# A Nanobody on the Strand-and-Loop Face of a DUF2141 Protein

The surface covered here belongs to a DUF2141 domain-containing protein from Alphaproteobacteria. Its floor is a set of strands carrying Tyr40, Ile41, Gly42, Ser82 and Trp84, with Lys38 offering a positive charge. Two loops rise beside it: Met50 to Gly53, and Asn88 to Phe93. The site is thus part greasy, part polar, with exposed backbone in both loops.

Every structure and every outcome below is a computer prediction; none has been measured in the laboratory.

Target sequence: MPCFKTAASAALVGLSPLAAQAAPLTFTLDGVEARGGKLYIGVQTEAQFMKDGGIAGEIVDAPAAGSQTFTFDVPEGRYSVSAWHDDNGNGVFDRAESGRPIDGWAMINGANLRGEPTFADVSVDVPAGGVSVSETLIYPIK

The binder is a nanobody, numbered sequentially along the chain shown.

Starting binder sequence: QVQLQESGGGLVQAGGSLRLSCAASGSTSNIISMGWYRQAPGKQREFVAISTDDKTRYAGSVKGRFTISRDNAKNTVYLQMNSLEPEDTAVYYCNVNVFFSEYWGQGTQVTVSA

A model of the two together, with the target as the first chain:
């Protein structure tokens, strides 16, 4: 029971640390194929979007086919949630010369993108009570 | 943002050795891969070596002569280049991947004289 660093709370009661510091962001990724390699999940703030690996994430070696669910404890705020299936294991998000993705990918709310994503397009608010979101992994034709 | 600082290039005679370094700074959490590419004059940039958290990979032309390694505490990748030949002459670029984002160094010149 890693109950931590919470100072004595006055009128609010003892659950303030979780409500004040973090909220659950639950992401369900559907359509995973058993292709080997690694599946990367990333949660990014606006400042991090398309610039670094994010505030939270997960790596799944040789993911099983089907749906996978991930829960991240993040501060209340707005985040993008993305997936990348690096099926050849080279550690590089593979793209064709046109810039079109070759590796499997997903971004929350990304199914209707008509161009380069903006943070506003692919982000979700995480309130104090948390949020559950889902998206389907896209495997581009190579 | 990730900033990359390369070092270790220079002039060396065939058969010699060089060690390249590339230090990543800035937003370096969750680096997925660090590696090296090279570009000779008039040619396309080509893959040399890459390191992930559990694997290393090499171009066939350098396998057995070059060794990539990482110091994760320093976010630094190294390329030990042994048995250098004139055809290894190129600008060597550090490459770092952080999820969908790819970063490149400014390049360091390696020149191998006969």
């Amino acid at each position: 029971m890693p109950c931590f660093k919470t100072a004595a709370s006055a009128a609010l009661v003892g659950l303030s640390p979780l409500a004040a510091q973090a909220a659950p962001l639950t992401f369900t990724l559907d359509g995973v194929e058993a292709r080997g390699g690694k599946l990367y999940i990333g949660v990014q703030t606006e400042a991090q979007f398309m610039k670094d690996g994010g505030i939270a994430g997960e790596i799944v070696d040789a993911p099983a086919a089907g749906s996978q669910t991930f829960t991240f404890d993040v501060p209340e705020g707005r985040y993008s949630v993305s997936a990348w299936h690096d099926d050849n294991g080279n550690g590089v998000f593979d793209r064709a010369e046109s810039g079109r993705p070759i590796d499997g990918w997903a971004m929350i709310n990304g199914a209707n993108l008509r161009g380069e994503p903006t943070f506003a397009d692919v982000s979700v608010d995480v309130p104090a009570g948390g949020v559950s979101v889902s998206e389907t992994l896209i495997y581009p034709i190579k | 943002q990730v900033q990359l600082q390369e070092s270790g290039g220079g002039l060396v005679q065939a058969g010699g050795s060089l060690r390249l370094s590339c230090a990543a700074s800035g937003s370096t959490s969750n680096i997925i891969s660090m590696g090296w590419y090279r570009q000779a004059p008039g040619k396309q940039r080509e893959f040399v070596a890459i390191s992930t958290d559990d694997k290393t990979r090499y171009a066939g032309s350098v396998k057995g002569r070059f060794t990539i390694s990482r110091d994760n505490a320093k976010n630094t990748v190294y390329l030990q280049m042994n048995s250098l030949e004139p055809e290894d002459t190129a600008v060597y670029y550090c490459n770092v991947n952080v999820f969908f984002s790819e970063y490149w160094g400014q390049g360091t010149q390696v020149t191998v004289s006969a």

In the starting model, the binder's Phe99 and Phe100 cover the greasy floor, Ile32 sits against Tyr40 and Trp84, Asp53 and Asp54 pair with Lys38, and Tyr103 hydrogen-bonds to the backbone of Lys51.

Variant 1. The mutation N30G acts in CDR1, where the binder's Asn30 rests on the target's Gly53 and hydrogen-bonds to the backbone of Gly54. The modeled complex suggests that N30G, versus the starting design, tightens binding to the target, and it becomes the incumbent. Gly30 keeps only a faint touch on Gly53, and contacts to Lys38 and Lys51 elsewhere are also lost. The contacts therefore do not explain the gain.

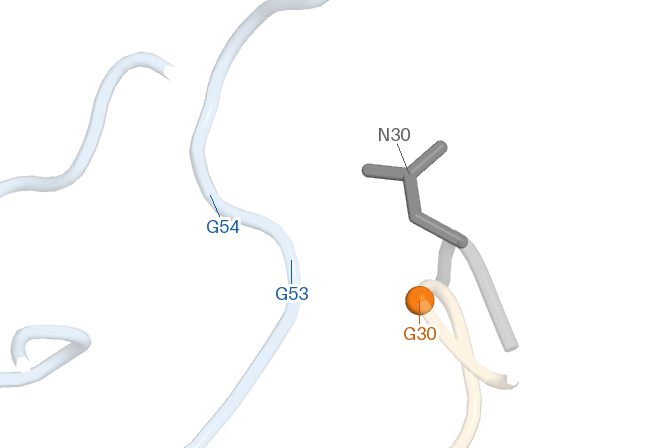
N30G beside the target's Gly53 and Gly54, with the old side chain in gray, the new one in orange and target residues in blue. These views use one predicted model apiece and draw its polar contacts as dashes; the text counts only contacts that most of the models share.

Variant 2. In CDR3, the binder's Ser101 hydrogen-bonds to the backbone of the target's Met50. The mutation S101Y puts a large aromatic ring there. It is predicted to be a loss for binding, and the incumbent stands. Tyr101 lies against Met50 without the hydrogen bond, while the neighboring Phe100 gives up its own contact with Met50. The ring is probably too bulky for this spot.

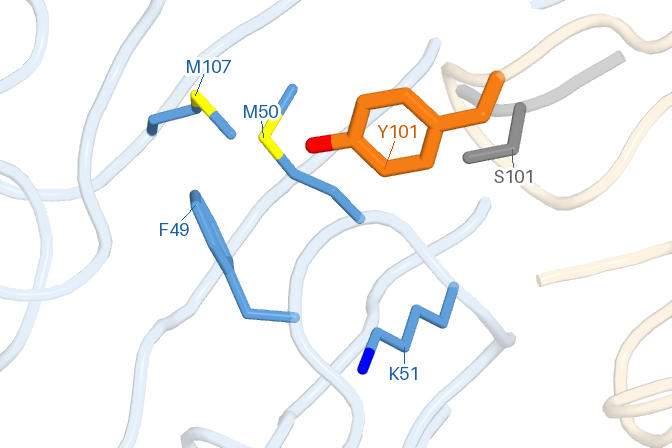
S101Y, with the target's Phe49, Met50, Lys51 and Met107.

Variant 3. The mutation Y103I alters a CDR3 residue, Tyr103, whose side chain hydrogen-bonds to the backbone of the target's Lys51. The binder with Y103I is predicted to underperform the incumbent, which is retained. Ile103 only grazes Lys51. A likely reason is that isoleucine has no polar group with which to replace the lost hydrogen bond.

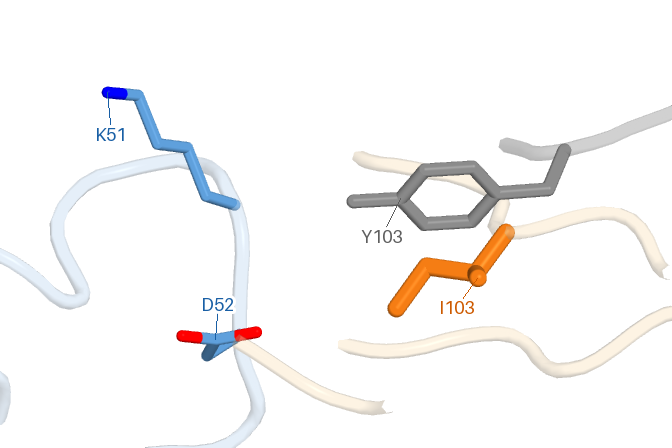
Y103I, with the target's Lys51 and Asp52.

Variant 4. Two CDR1 mutations arrive together, G30L and I32V. Gly30 has only a light contact with the target's Gly53, whereas Ile32 packs against Tyr40, Trp84 and Gly91. The pair is likely a wash in predicted binding, and the incumbent is unchanged. Leu30 now reaches Gly53 and Ile59, and Val32 keeps all three of the isoleucine's partners. Valine is also nonpolar and only slightly smaller, which may be why the contact survives.

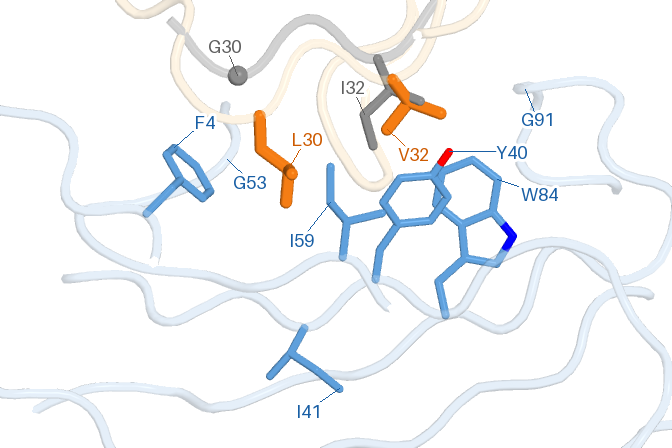
G30L and I32V, with the target's Phe4, Tyr40, Ile41, Gly53, Ile59, Trp84 and Gly91.

Variant 5. F100M and S101N change adjacent CDR3 residues. Phe100 packs on the target's Met50, Ser82, Phe93, Trp105 and Met107; Ser101 hydrogen-bonds to the backbone of Met50. Applied to the incumbent, the pair is predicted to favor binding, and it is carried forward. Met100 settles on Trp84 and Phe93, while Asn101 packs on Met50 and Lys51. Methionine keeps the position nonpolar, which plausibly suits those aromatic neighbors, but the two mutations' shares cannot be separated.

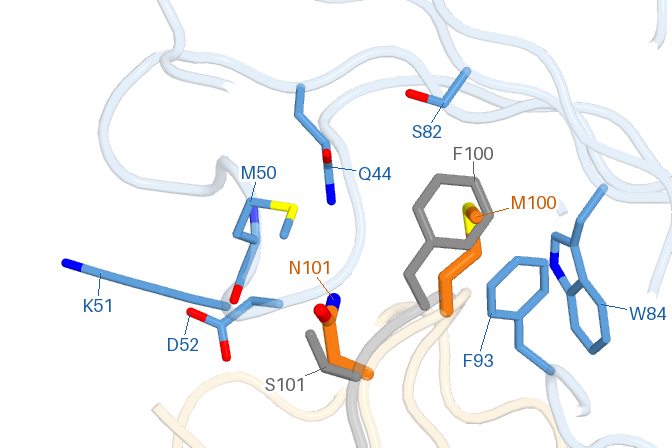
F100M and S101N, with the target's Gln44, Met50, Lys51, Asp52, Ser82, Trp84 and Phe93.

Variant 6. S33L and K55H are made together. The binder's Ser33, in CDR1, packs on the target's Gly91 and hydrogen-bonds to its backbone; Lys55, in CDR2, lies against Gly89. Taken together, the mutations appear to disfavor binding strongly in the prediction, so the incumbent stays. The model offers no reliable placement for either new side chain. Leucine cannot make the serine's hydrogen bond, a possible contributor, though the blame cannot be divided.

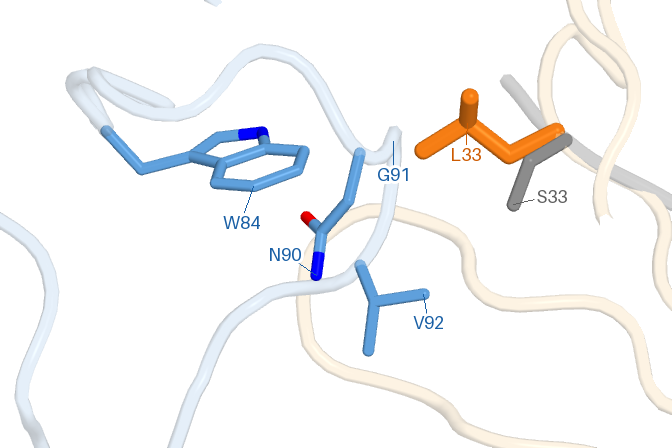
S33L laid onto the earlier design's pose, with the target's Trp84, Asn90, Gly91 and Val92.

Variant 7. Y103D returns to the tyrosine that hydrogen-bonds to the backbone of the target's Lys51, this time substituting a short, negatively charged side chain. The modeled complex suggests that Y103D, versus the incumbent, greatly loosens binding, and it is set aside. No trustworthy contact can be read for Asp103. Aspartate is polar but lacks tyrosine's size and ring, which probably leaves it a poor substitute.

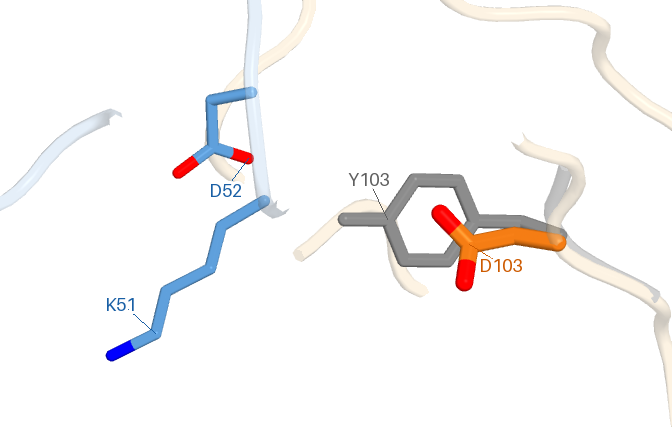
Y103D laid onto the earlier design's pose, with the target's Lys51 and Asp52.

Variant 8. D53E lengthens an acidic side chain in CDR2. In the incumbent, the binder's Asp53 has no lasting contact with the target; its neighbor Asp54 holds the salt bridge to Lys38. D53E is predicted to be binding-neutral, and the incumbent remains. Glu53 finds no stable partner either. Since the charge is the same and no contact is at stake, little change is unsurprising.

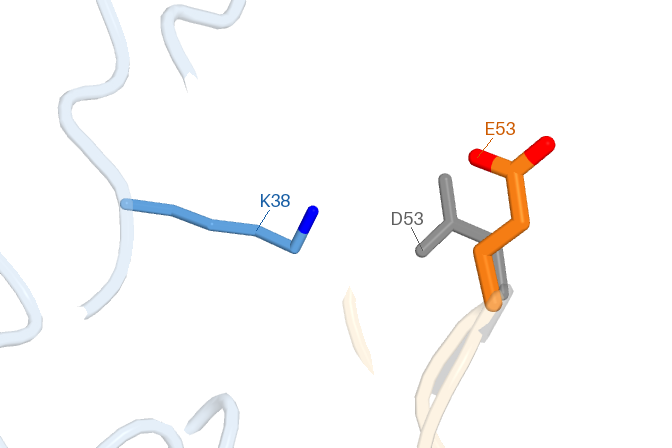
D53E, with the target's Lys38.

Variant 9. R57Y exchanges a charged CDR2 side chain for an aromatic one. The binder's Arg57 hydrogen-bonds to the backbone of the target's Asn88. The binder with R57Y is predicted to match the incumbent, which is kept. Tyr57 hydrogen-bonds to the backbone of Gly89 instead and packs on Gly89 and Asn90. Both side chains can hydrogen-bond, which may be why the exchange costs nothing.

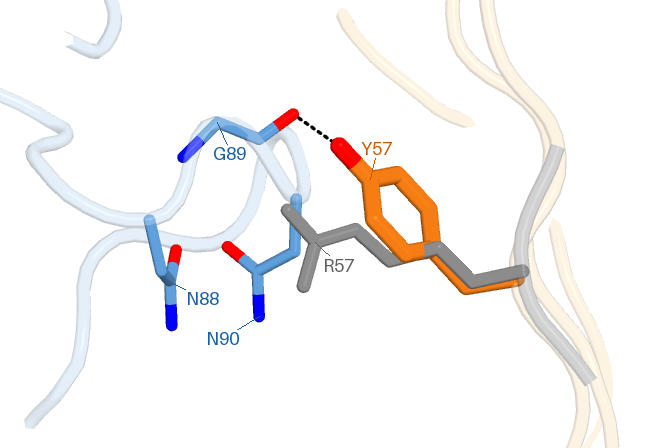
R57Y, with the target's Asn88, Gly89 and Asn90.

Variant 10. F99I trades an aromatic side chain in CDR3 for a smaller aliphatic one. The binder's Phe99 packs on the target's Tyr40, Ile41, Gly42 and Ser82. The mutation is likely a severe setback, by prediction, and the incumbent holds. The model no longer places residue 99 with confidence. Isoleucine is still nonpolar, so the missing size and aromatic ring are the probable cause.

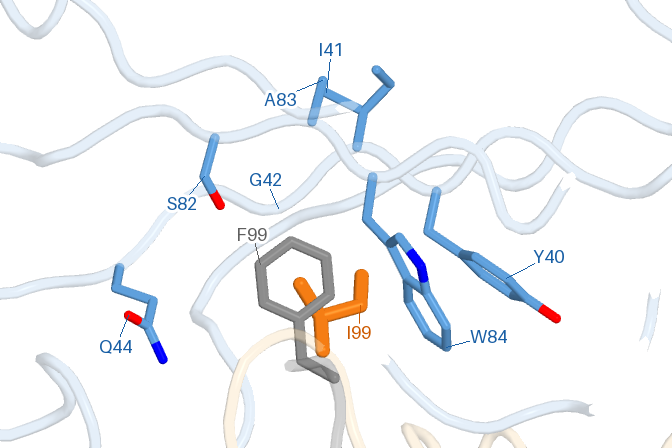
F99I, with the target's Tyr40, Ile41, Gly42, Gln44, Ser82, Ala83 and Trp84.

Variant 11. S29D in CDR1 is combined with K55G in CDR2. The binder's Ser29 lightly brushes the target's Gly53 and Gly54, and Lys55 packs on Gly89. Applied to the incumbent, the pair is predicted to favor binding, and it becomes the new incumbent. Neither Asp29 nor Gly55 holds a steady contact. Instead, the binder's Gln1 now packs on Lys51 and Arg57 hydrogen-bonds to the backbone of Gly89. These may help, but neither mutation can be credited alone.

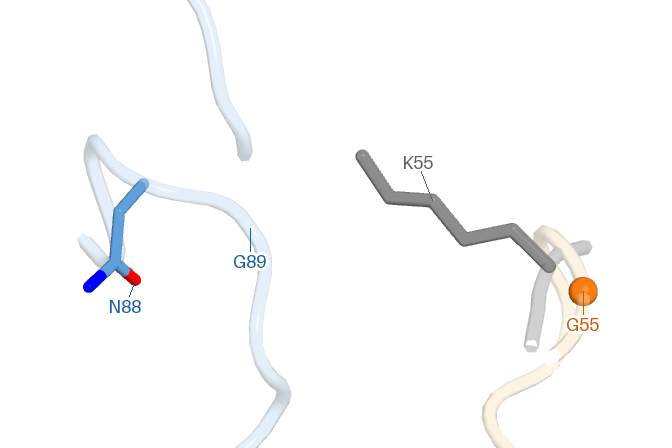
K55G, with the target's Asn88 and Gly89.

Variant 12. I32P and N97D are introduced together. The binder's Ile32 packs on the target's Tyr40, Trp84 and Gly91, and Asn97, in CDR3, packs on Val92. As a pair, they appear to disfavor binding by a wide margin in the prediction, and the incumbent is retained. Neither new residue is placed dependably. Asp97 would set a charge beside nonpolar Val92, one possible cost, but the effects remain entangled.

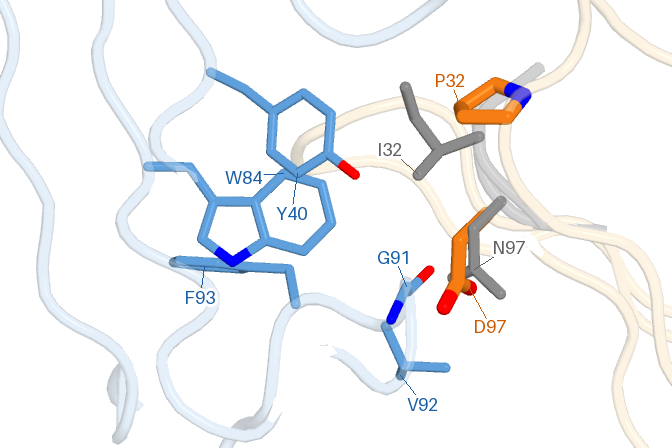
I32P and N97D laid onto the earlier design's pose, with the target's Tyr40, Trp84, Gly91, Val92 and Phe93.

Variant 13. D54W and N97R are paired. The binder's Asp54 forms a salt bridge with the target's Lys38, and Asn97 packs on Val92. The modeled complex suggests that the pair, versus the incumbent, loosens binding drastically; the incumbent stands. The pose is too uncertain to assign new contacts. Tryptophan carries no charge to answer Lys38, which may contribute, although N97R could matter as much.

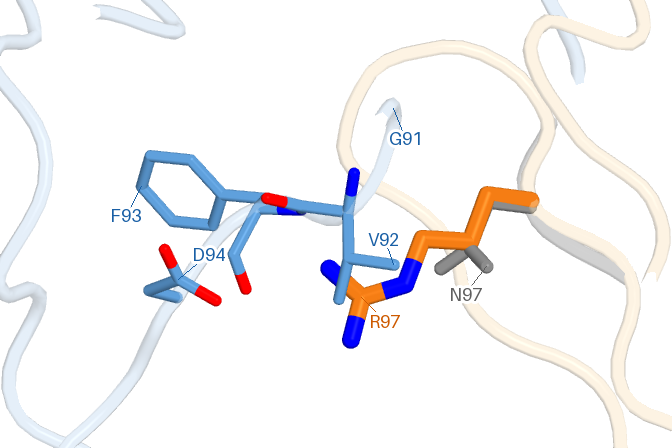
N97R laid onto the earlier design's pose, with the target's Gly91, Val92, Phe93 and Asp94.

Variant 14. I32L and Y103N are tested together. The binder's Ile32 packs on the target's Tyr40, Trp84 and Gly91; Tyr103 hydrogen-bonds to the backbone of Lys51. The pair is predicted to be a heavy loss for binding and is not carried forward. No contact of Leu32 or Asn103 can be trusted. Asparagine, though polar, is far smaller than tyrosine; given variants 3 and 7, Y103N is a reasonable suspect, but I32L is not cleared.

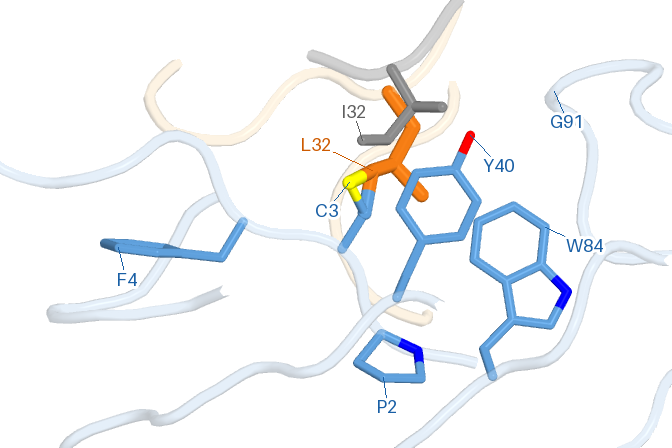
I32L, with the target's Pro2, Cys3, Phe4, Tyr40, Trp84 and Gly91.

Variant 15. V98L adds a little bulk to a nonpolar CDR3 residue. The binder's Val98 packs on the target's Asp52. The binder with V98L is predicted to underperform the incumbent badly, and the incumbent stays. Leu98 still packs on Asp52, and Phe99 even gains Trp84, while Gln1 loses Lys51. So small a rearrangement does not account for so large a drop.

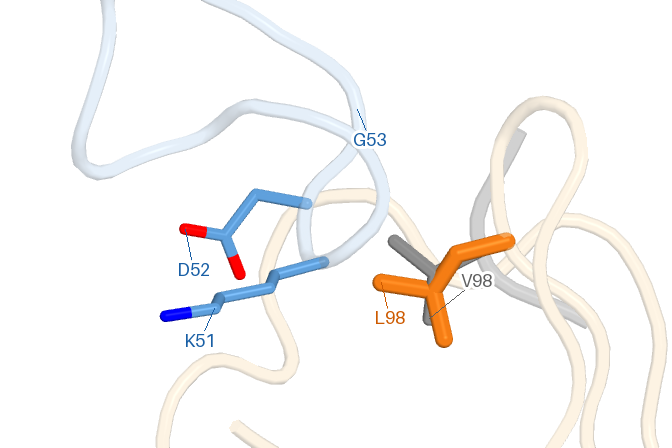
V98L, with the target's Lys51, Asp52 and Gly53.

Variant 16. F99G removes the whole side chain of the binder's Phe99, which in this incumbent packs on the target's Tyr40, Ile41, Gly42, Gln44 and Ser82. The mutation is likely a major setback, by prediction, and the incumbent is unchanged. Residue 99 has no dependable position in the model. Glycine has no side chain to cover the greasy floor, the probable reason.

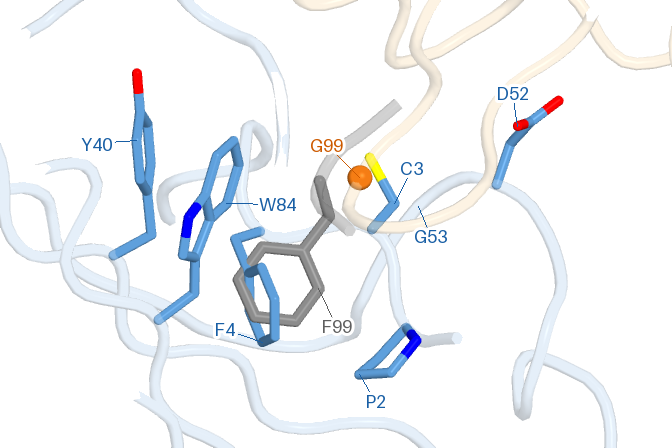
F99G, with the target's Pro2, Cys3, Phe4, Tyr40, Asp52, Gly53 and Trp84.

Variant 17. F99I is tried again, now on the incumbent from variant 11, where Phe99 touches the same five target residues as in variant 16. Applied here, it is predicted to disfavor binding strongly, and the incumbent is kept. Again no confident contacts emerge for Ile99. The repeat suggests that the need for an aromatic ring does not depend on the changes made in between.

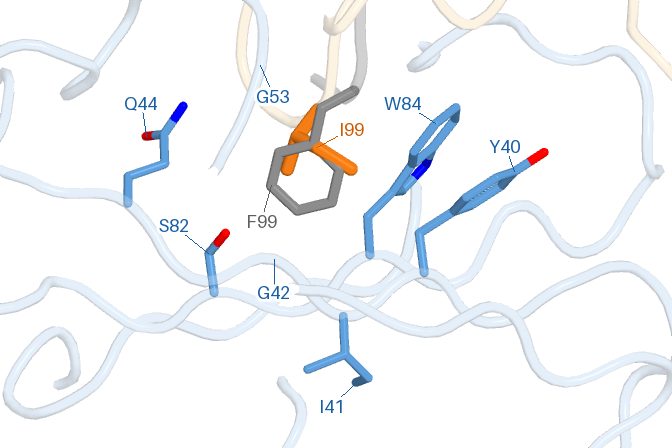
F99I, with the target's Tyr40, Ile41, Gly42, Gln44, Gly53, Ser82 and Trp84.

The overall best is therefore the binder from variant 11, carrying S29D, N30G, K55G, F100M and S101N. It is predicted to bind far better than the starting design.

Final binder sequence: QVQLQESGGGLVQAGGSLRLSCAASGSTDGIISMGWYRQAPGKQREFVAISTDDGTRYAGSVKGRFTISRDNAKNTVYLQMNSLEPEDTAVYYCNVNVFMNEYWGQGTQVTVSA

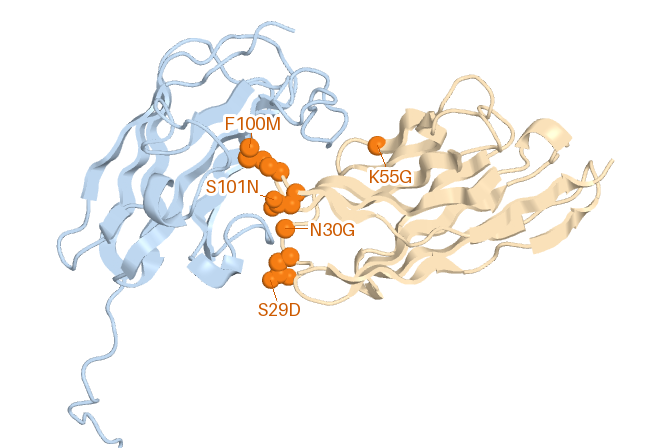
The whole final complex, with the target in pale blue, the binder in pale orange and the side chains that differ from the start as orange spheres.

What this target wants, as far as the predictions favor anything, is an aromatic anchor over its strands. Phe99 is the clearest case: both isoleucine and glycine fail there. Tyr103 comes next, since isoleucine and aspartate each do worse alone; a side chain that joins size to a hydrogen bond for Lys51's backbone seems best. Val98 should stay, even though its contacts do not show why leucine is so costly.

Around these, Ile32 supplies nonpolar contact with Tyr40 and Trp84, and valine appears tolerable. Methionine at 100 and asparagine at 101 are favored as a pair, while tyrosine at 101 is best avoided. Ser33's hydrogen bond to Gly91, Asp54's salt bridge with Lys38 and Asn97's contact with Val92 are prudent to keep, though each was changed only in company. Position 30 favors glycine over asparagine, position 53 accepts either acid, and position 57 accepts arginine or tyrosine. Asp29 and Gly55 are favored together, with their separate worth unknown. The broader lesson is to protect the aromatic anchor first and to judge a mutation by more than its count of contacts, since N30G gains while losing several.